The target was an exosporium glycoprotein BclB-related protein from Bacillales, possibly a single domain of it: GVTGATGVTGATGIAIGGAMIPYASGTTITVTTILGGLVGTNGLIGFGNSVSGVSIVGGTIDLTGASGTLLNFAFSVPRDGTLTAIAAYFSTTLGLSLLGTTVTITAQLYRSTTPNNIFSPVPGASVNLTLSGTIAIGTTINGITQNLNIPVTSQNRLLMVYSATATGLSLVNTITGYASAGITIA

The starting design was a 67-residue minibinder: DELEELIRRHDRETVAIIERMLDDLDRDEDGDYAEYRRIMRRFIRDIEALSLRFLREEREVLRRQAQ

The predicted pose of the binder on its target:
Amino acid sequence: GVTGATGVTGATGIAIGGAMIPYASGTTITVTTILGGLVGTNGLIGFGNSVSGVSIVGGTIDLTGASGTLLNFAFSVPRDGTLTAIAAYFSTTLGLSLLGTTVTITAQLYRSTTPNNIFSPVPGASVNLTLSGTIAIGTTINGITQNLNIPVTSQNRLLMVYSATATGLSLVNTITGYASAGITIA
Amino acid sequence: DELEELIRRHDRETVAIIERMLDDLDRDEDGDYAEYRRIMRRFIRDIEALSLRFLREEREVLRRQAQ
Repeated sequence: GVTGATGVTGATGIAIGGAMIPYASGTTITVTTILGGLVGTNGLIGFGNSVSGVSIVGGTIDLTGASGTLLNFAFSVPRDGTLTAIAAYFSTTLGLSLLGTTVTITAQLYRSTTPNNIFSPVPGASVNLTLSGTIAIGTTINGITQNLNIPVTSQNRLLMVYSATATGLSLVNTITGYASAGITIA
Repeated sequence: DELEELIRRHDRETVAIIERMLDDLDRDEDGDYAEYRRIMRRFIRDIEALSLRFLREEREVLRRQAQ
């Protein structure tokens, strides 16, 4: 027979594979690299909305920023769970030359645990997407990180952040395009 | 060489456009989304113009080096 406690943990209203939470930029975002190929400004994506020109200060993102365009589009976690996967996609809308240059776009999940409007990166919850060479309009890249085992708790807030770094000849870059991502919380 | 100098010039011009965009965003203290969109449209327009010019110049440099 089924033990009572086992059935509750195994049969709880969680779908096989967990819940999937979508993120989409809606409009384009722009991520930049600056001196030395380091991250310049970031793009945040939500649920059909986004914002660019965001800087990370001291390793965190504060959604109460002075621009007033930093919307509270982080996902609020309604129950305890486990982050198991993150997928990311980017499609360019401007052509550019990355001859002799590699740009790495990173989709990184950020979290507020208090919760409040201040977000810190969730280590390991990221996807790297690379671009090099001559980039035509509509170039696409995608990736996925699976088999994560990162606890999340009820009332955590989860924010999807795109950034870029560069190596090679051109160390100051702007990459503009549409972004989307998904996460699985089991 | 000529390609490296072109890339360095392009980098300087790109930084200038990025800094202008960030300055514009800082001045938008009211946080008006319509103003944010106007700032970003100008930024994207300026970056696109720069990218097209750079692609033409890069192609010309590469063509001369292949002669």

The binder laid two helices across a site made of strands and loops, rich in threonine, serine and aliphatic residues. Helix 1 ran from the target's L169–V172 loop toward its strand residues T32 and T41. Helix 2 crossed target V51, T30, T174 and T176 and reached the target's L94–S97 loop. All structures and effects described here came from computational prediction, not measurement. Each variant was compared with the parent sequence, meaning the best design up to that point.

Variant 1 changed V to N at position 15, L to V at position 25 and E to I at position 48. V15 had rested on target V172 and E48 on target L94, while L25 had grazed target S52 and G53. Predicted affinity sank far below that of the parent sequence. No reliable binding pose emerged. A polar amide facing target V172 may have been costly, but the three effects could not be separated.

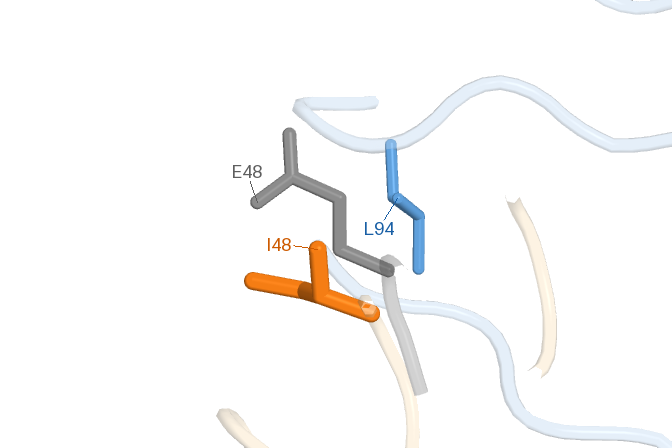
E to I at position 48 beside target L94, with the old side chain in gray, the new one in orange and the target in blue. The close-ups each come from a single predicted structure, whose polar contacts are dashed; only those that persist from model to model count as bonds in the text.

Variant 2 changed D to E at position 28, a loop residue with no lasting target contact. Against the parent sequence, it lost heavily on predicted affinity. The binder could no longer be placed with confidence. The contacts did not explain why one extra methylene group mattered so much.

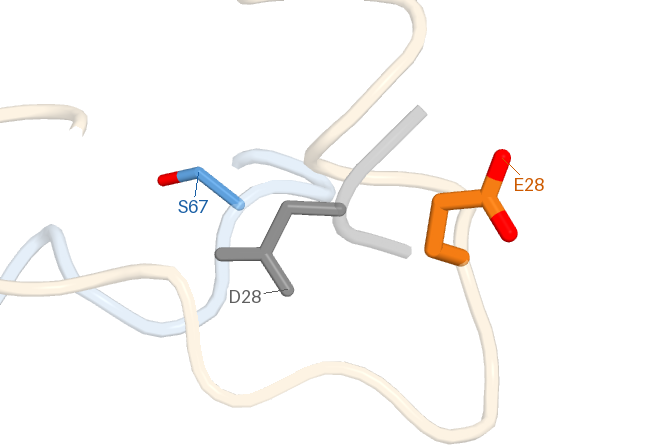
D to E at position 28, overlaid on the parent's pose near target S67.

Variant 3 changed L to M at position 22, F to Y at position 43 and E to H at position 48. L22 had touched target T41 and G53, F43 target T30, and E48 target L94. With these substitutions, modelled binding weakened sharply. The complex had no dependable arrangement, so the loss could not be traced to a particular contact.

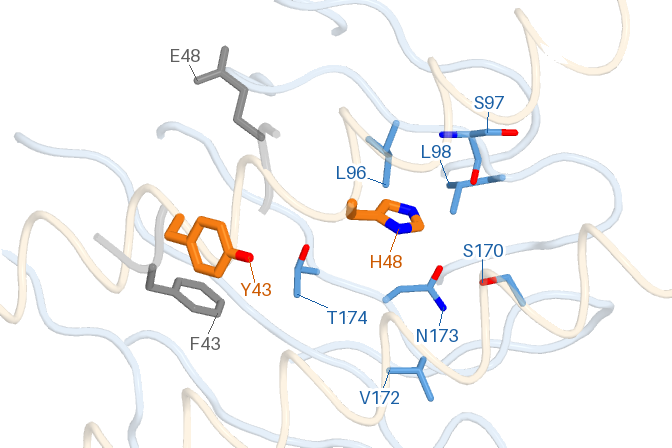
F to Y at position 43 and E to H at position 48, overlaid on the parent's pose, with target L96–L98 and V172–T174.

Variant 4 changed D to H at position 11 in helix 1, where the aspartate had hydrogen-bonded to target S170 and leaned on target V172. The predicted effect on binding was unfavorable. Histidine lay against target S170, L171 and V172 and bonded to the L171 backbone, but target S170 lost both that earlier hydrogen bond and its contact with binder I7. A small acidic side chain may have fitted this loop better than a ring.

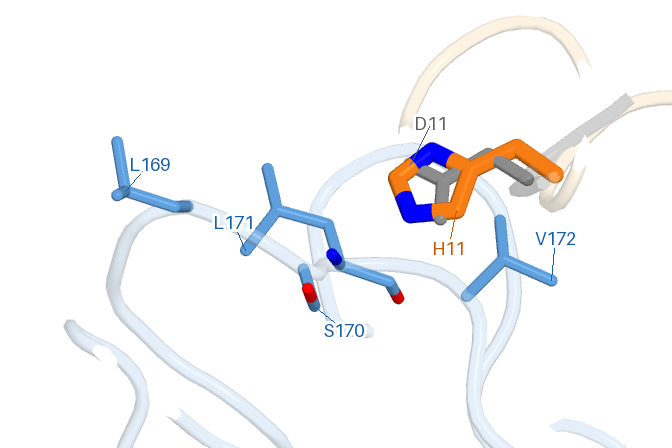
D to H at position 11, beside target L169–V172.

Variant 5 changed V to L at position 15, the helix 1 residue resting on target V172. Predicted affinity rose above that of the parent sequence, and this variant took its place. Leucine reached target I34 instead, and binder D11 gained a hydrogen bond to the backbone of target L171. The longer aliphatic side chain probably reached a hydrophobic patch that valine could not.

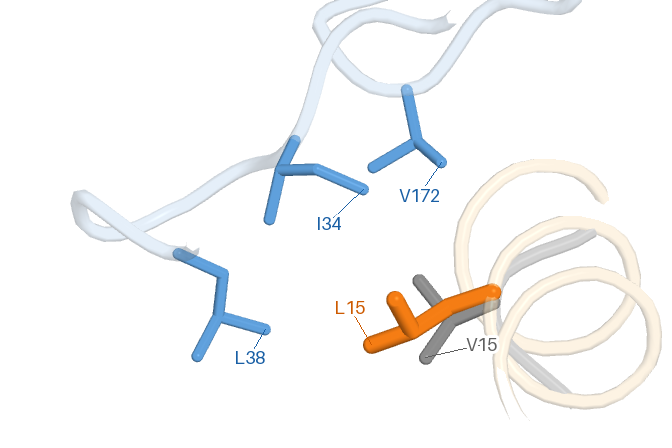
V to L at position 15, with target I34, L38 and V172.

Variant 6 changed I to R at position 7, F to Y at position 54 and E to Q at position 58. I7 had touched target L169 and S170, while F54 had covered target S97 and E58 had hydrogen-bonded to it. The variant lost to the parent sequence on predicted affinity. Those contacts persisted, and R7 added a bond to the target L169 backbone. However, binder D11 lost its bonds to target S170 and L171, and binder F43 left target T174, which may have outweighed the gain.

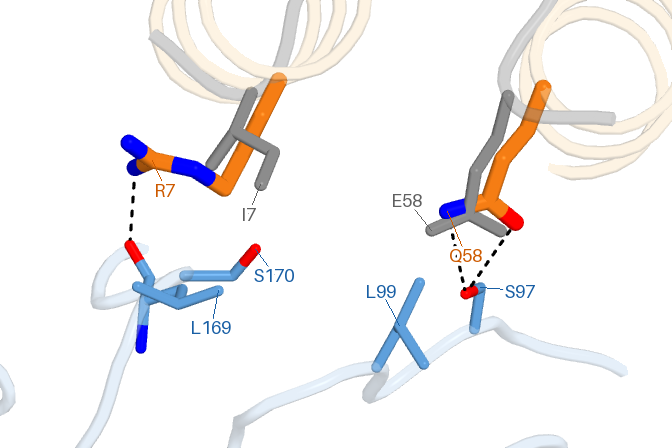
I to R at position 7 and E to Q at position 58, with target S97, L99, L169 and S170.

Variant 7 changed I to M at position 7, L to V at position 25 and Y to F at position 33. I7 had sat against target L169 and S170, while L25 had only brushed target S52 and G53, and Y33 target T27 and S50. Once these were introduced, computed binding weakened greatly. M7 kept only target L169, V25 made no lasting contact, and F33 met target L70. Binder L15 came away from target I34, so poorer seating of helix 1 was a possible cause.

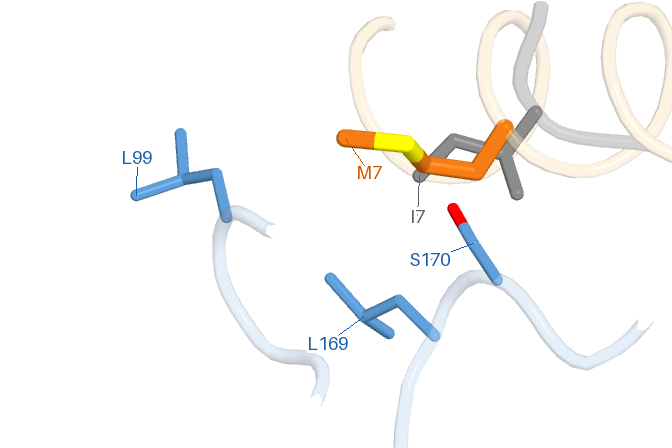
I to M at position 7, with target L99, L169 and S170.

Variant 8 changed S to Q at position 51 in helix 2, where serine had hydrogen-bonded to the backbone of target G95. There was essentially no predicted effect on binding, and the parent sequence was kept. Glutamine lay on target L96 and bonded to the backbone and side chain of target T174. The new interactions apparently did little more than replace the old one.

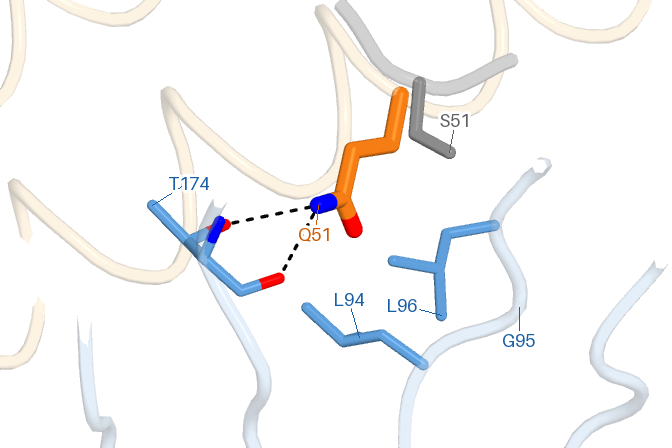
S to Q at position 51, with target L94–L96 and T174.

Variant 9 changed D to E at position 30, a loop residue that had skimmed target S67. Predicted affinity stayed about level, and the substitution was not carried forward. E30 had no persistent contact, as might be expected at the edge of an interface. Binder L15 also left target I34, which suggested that this particular contact was not essential.

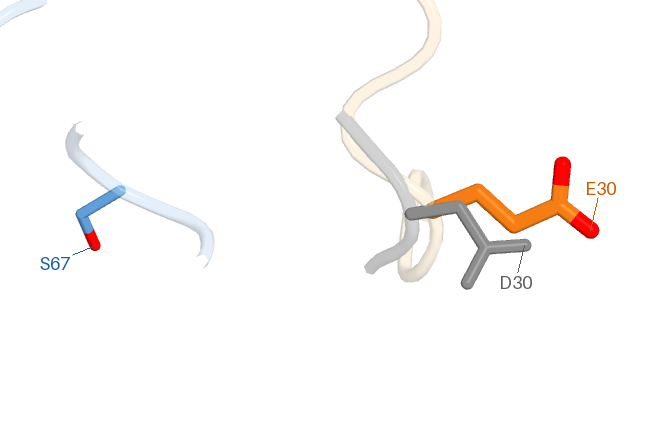
D to E at position 30, near target S67.

Variant 10 changed D to R at position 11, E to M at position 19 and I to A at position 47. D11 had bonded to target S170 and L171 and touched target V172, E19 had lacked a regular partner, and I47 had covered target T174. On predicted affinity, the variant lost to the parent sequence. R11 kept only target V172, M19 stayed unengaged, and A47 scarcely reached target L94 and T174. Lost hydrogen bonds and thinner packing could both have contributed.

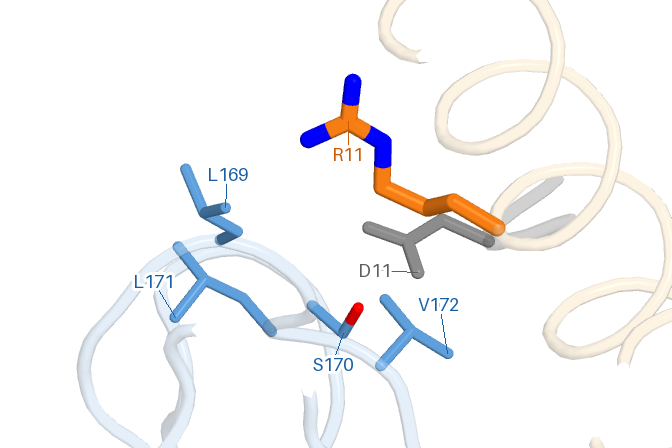
D to R at position 11, beside target L169–V172.

Variant 11 changed L to T at position 22, E to K at position 48 and L to F at position 55. The old residues had touched target T41, L94 and S97, respectively. With these substitutions, modelled binding improved, and the variant became the parent sequence. T22 largely withdrew from target T41, K48 stayed on target L94, and F55 spread across target G95, L96 and S97. Binder L25 also settled on target G53. Broader coverage of the target loop was a plausible reason, although no substitution was tested alone.

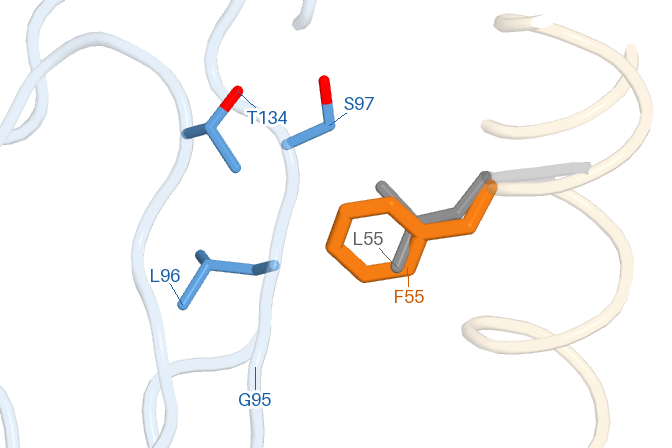
L to F at position 55, with target G95–S97 and T134.

Variant 12 changed D to N at position 28, E to R at position 29 and F to M at position 55. D28 had made no lasting contact, E29 had grazed target A66 and S67, and F55 had covered target G95–S97. The predicted effect was favorable, and all three substitutions entered the parent sequence. N28 remained unengaged, R29 brushed target A66, and M55 held target L96 and S97. The contacts did not explain the gain, though removing negative charge from the binder's loop may have helped.

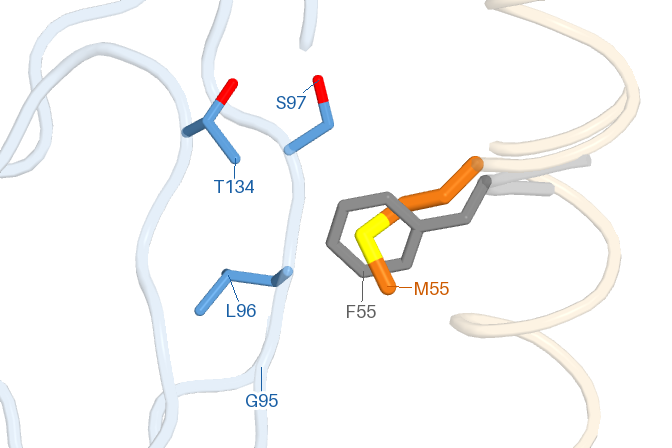
F to M at position 55, with target G95–S97 and T134.

Variant 13 changed I to K at position 18, L to K at position 25 and F to N at position 43. I18 had rested on target T32 and T174, L25 on target G53, and F43 on target T30 and T174. Predicted affinity fell far below that of the parent sequence. No trustworthy pose remained. Burying charged and polar groups against this uncharged surface was probably costly, and the helices may also have packed together less well.

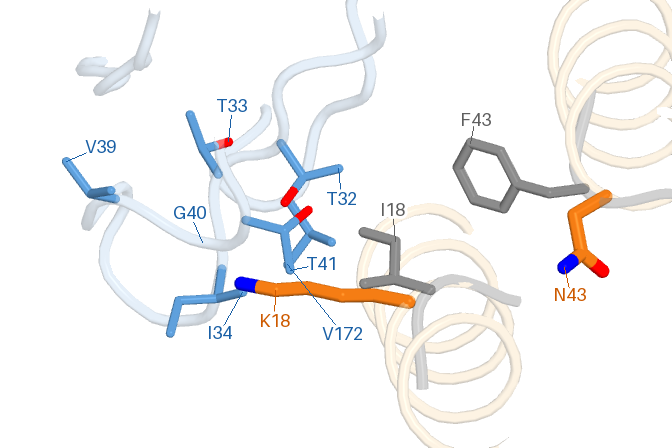
I to K at position 18 and F to N at position 43, overlaid on the parent's pose, with target T32–I34, T41 and V172.

Variant 14 changed L to G at position 15, I to L at position 18 and S to E at position 51. In this parent sequence, L15 had touched target L35, I18 had touched target T32 and T174, and S51 had bonded to target G95. The variant lost on computed affinity. G15 hardly reached target V172, L18 kept only target T32, and E51 lay on target L96 without the hydrogen bond. Glycine removes a hydrophobic side chain and tends to destabilize helices, so it was one likely contributor.

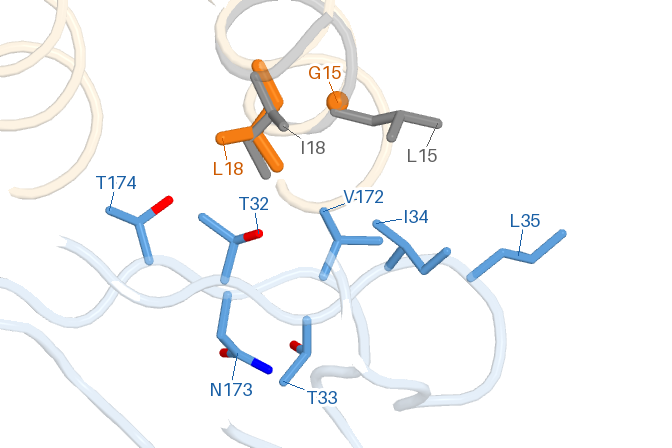
L to G at position 15 and I to L at position 18, with target T32–L35 and V172–T174.

Variant 15 changed D to I at position 11, L to M at position 15 and I to L at position 47. D11 had bonded to the target L171 backbone and touched target V172, while L15 had met target L35 and I47 target T174. With these in place, predicted binding weakened markedly. I11 and M15 touched target V172, and positions 15 and 47 kept their old partners, but the pose shifted. Binder Y36 left target L70, and binder F43 left target T174. Losing the hydrogen bond at position 11 may have let the binder slide.

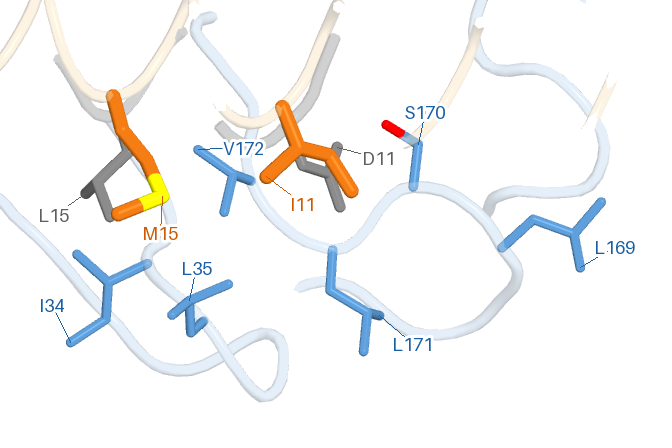
D to I at position 11 and L to M at position 15, with target I34, L35 and L169–V172.

Variant 16 changed D to V at position 11, T to E at position 14 and L to F at position 15. D11 had bonded to target L171 and shared target V172 with T14, while L15 had touched target L35. The predicted effect was strongly unfavorable. V11 kept only target V172, E14 hydrogen-bonded to target T174, and F15 spanned target I34, L35 and V172. The binder moved, taking its I18 off target T174 and its Y33 and Y36 off target L70. Local gains seemed to come at the expense of the overall fit.

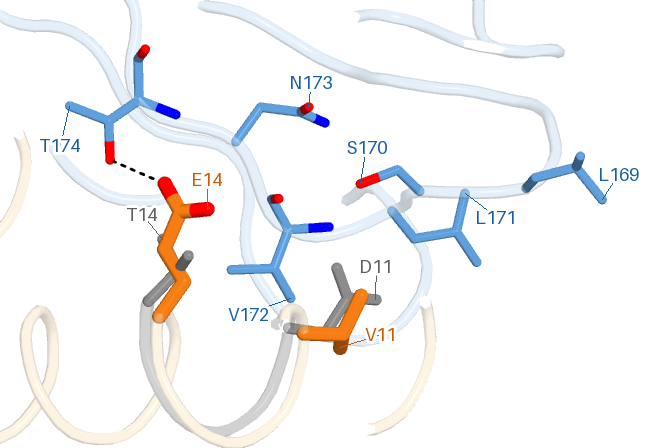
D to V at position 11 and T to E at position 14, with target L169–T174.

Variant 17 changed G to V at position 31, I to Q at position 47 and K to F at position 48. G31, in the binder's loop, had grazed target L70, while I47 had covered target T174 and K48 target L94. Predicted affinity dropped far below that of the parent sequence. V31 met target L70, Q47 hydrogen-bonded to target T174, and F48 stayed on target L94. Binder Y36 lost target L70 and binder I18 lost target T174, so the new side chains may have displaced better-suited ones.

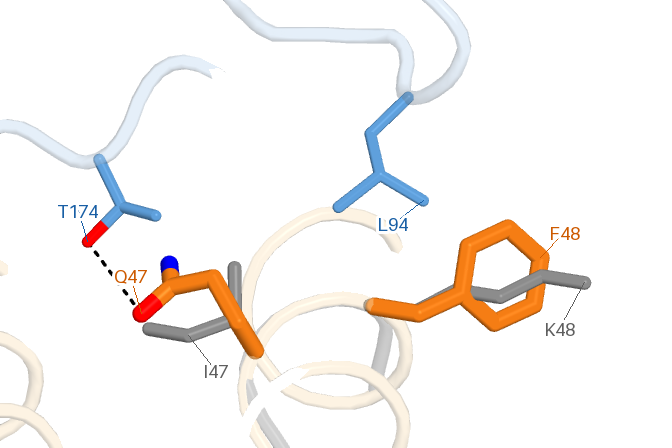
I to Q at position 47 and K to F at position 48, with target L94 and T174.

The best design overall was variant 12, which had a confidently modelled interface and was predicted to bind far better than the starting design. Its substituted residues were L15, T22, N28, R29, K48 and M55.

Its sequence was: DELEELIRRHDRETLAIIERMTDDLDRNRDGDYAEYRRIMRRFIRDIKALSLRFMREEREVLRRQAQ

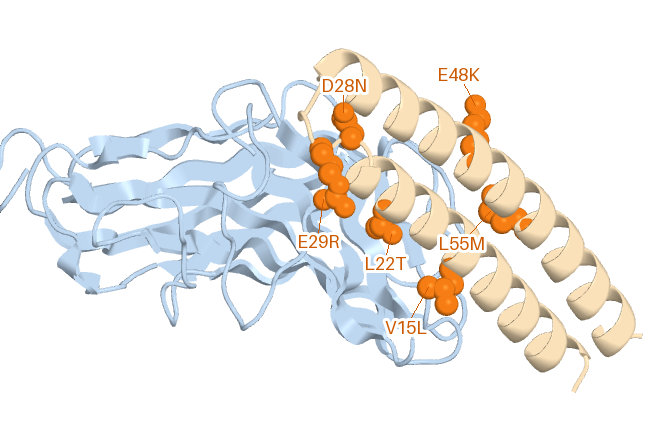
The final complex, with the target in pale blue, the binder in pale orange and side chains that differ from the start as orange spheres.

The predictions favored a hydrophobic binder face over the target's threonine-rich strands. Binder I18, F43, I44 and I47 covered target T30, T32, T174 and T176, while the aromatic Y33 and Y36 of the binder held target L70. At position 15, leucine reaching toward target I34 or L35 was the only substitution shown to improve predicted binding by itself. Phenylalanine or methionine at position 55 suited the target's L96–S97 stretch, and a less acidic binder loop was compatible with a gain, but both findings came from combined substitutions.

Around that face, the favored designs kept polar anchors: binder D11 at the target L171 backbone, Y36 at the target S52 backbone, S51 at the target G95 backbone and E58 at target S97. Position 51 tolerated glutamine, whereas every variant that replaced D11 fared worse. The predictions also argued against glutamate at position 28, and against combinations that put polar or very small side chains at positions 15, 18, 43 or 47. Extra local contacts were not rewarded when they came with a shifted pose or the loss of established packing.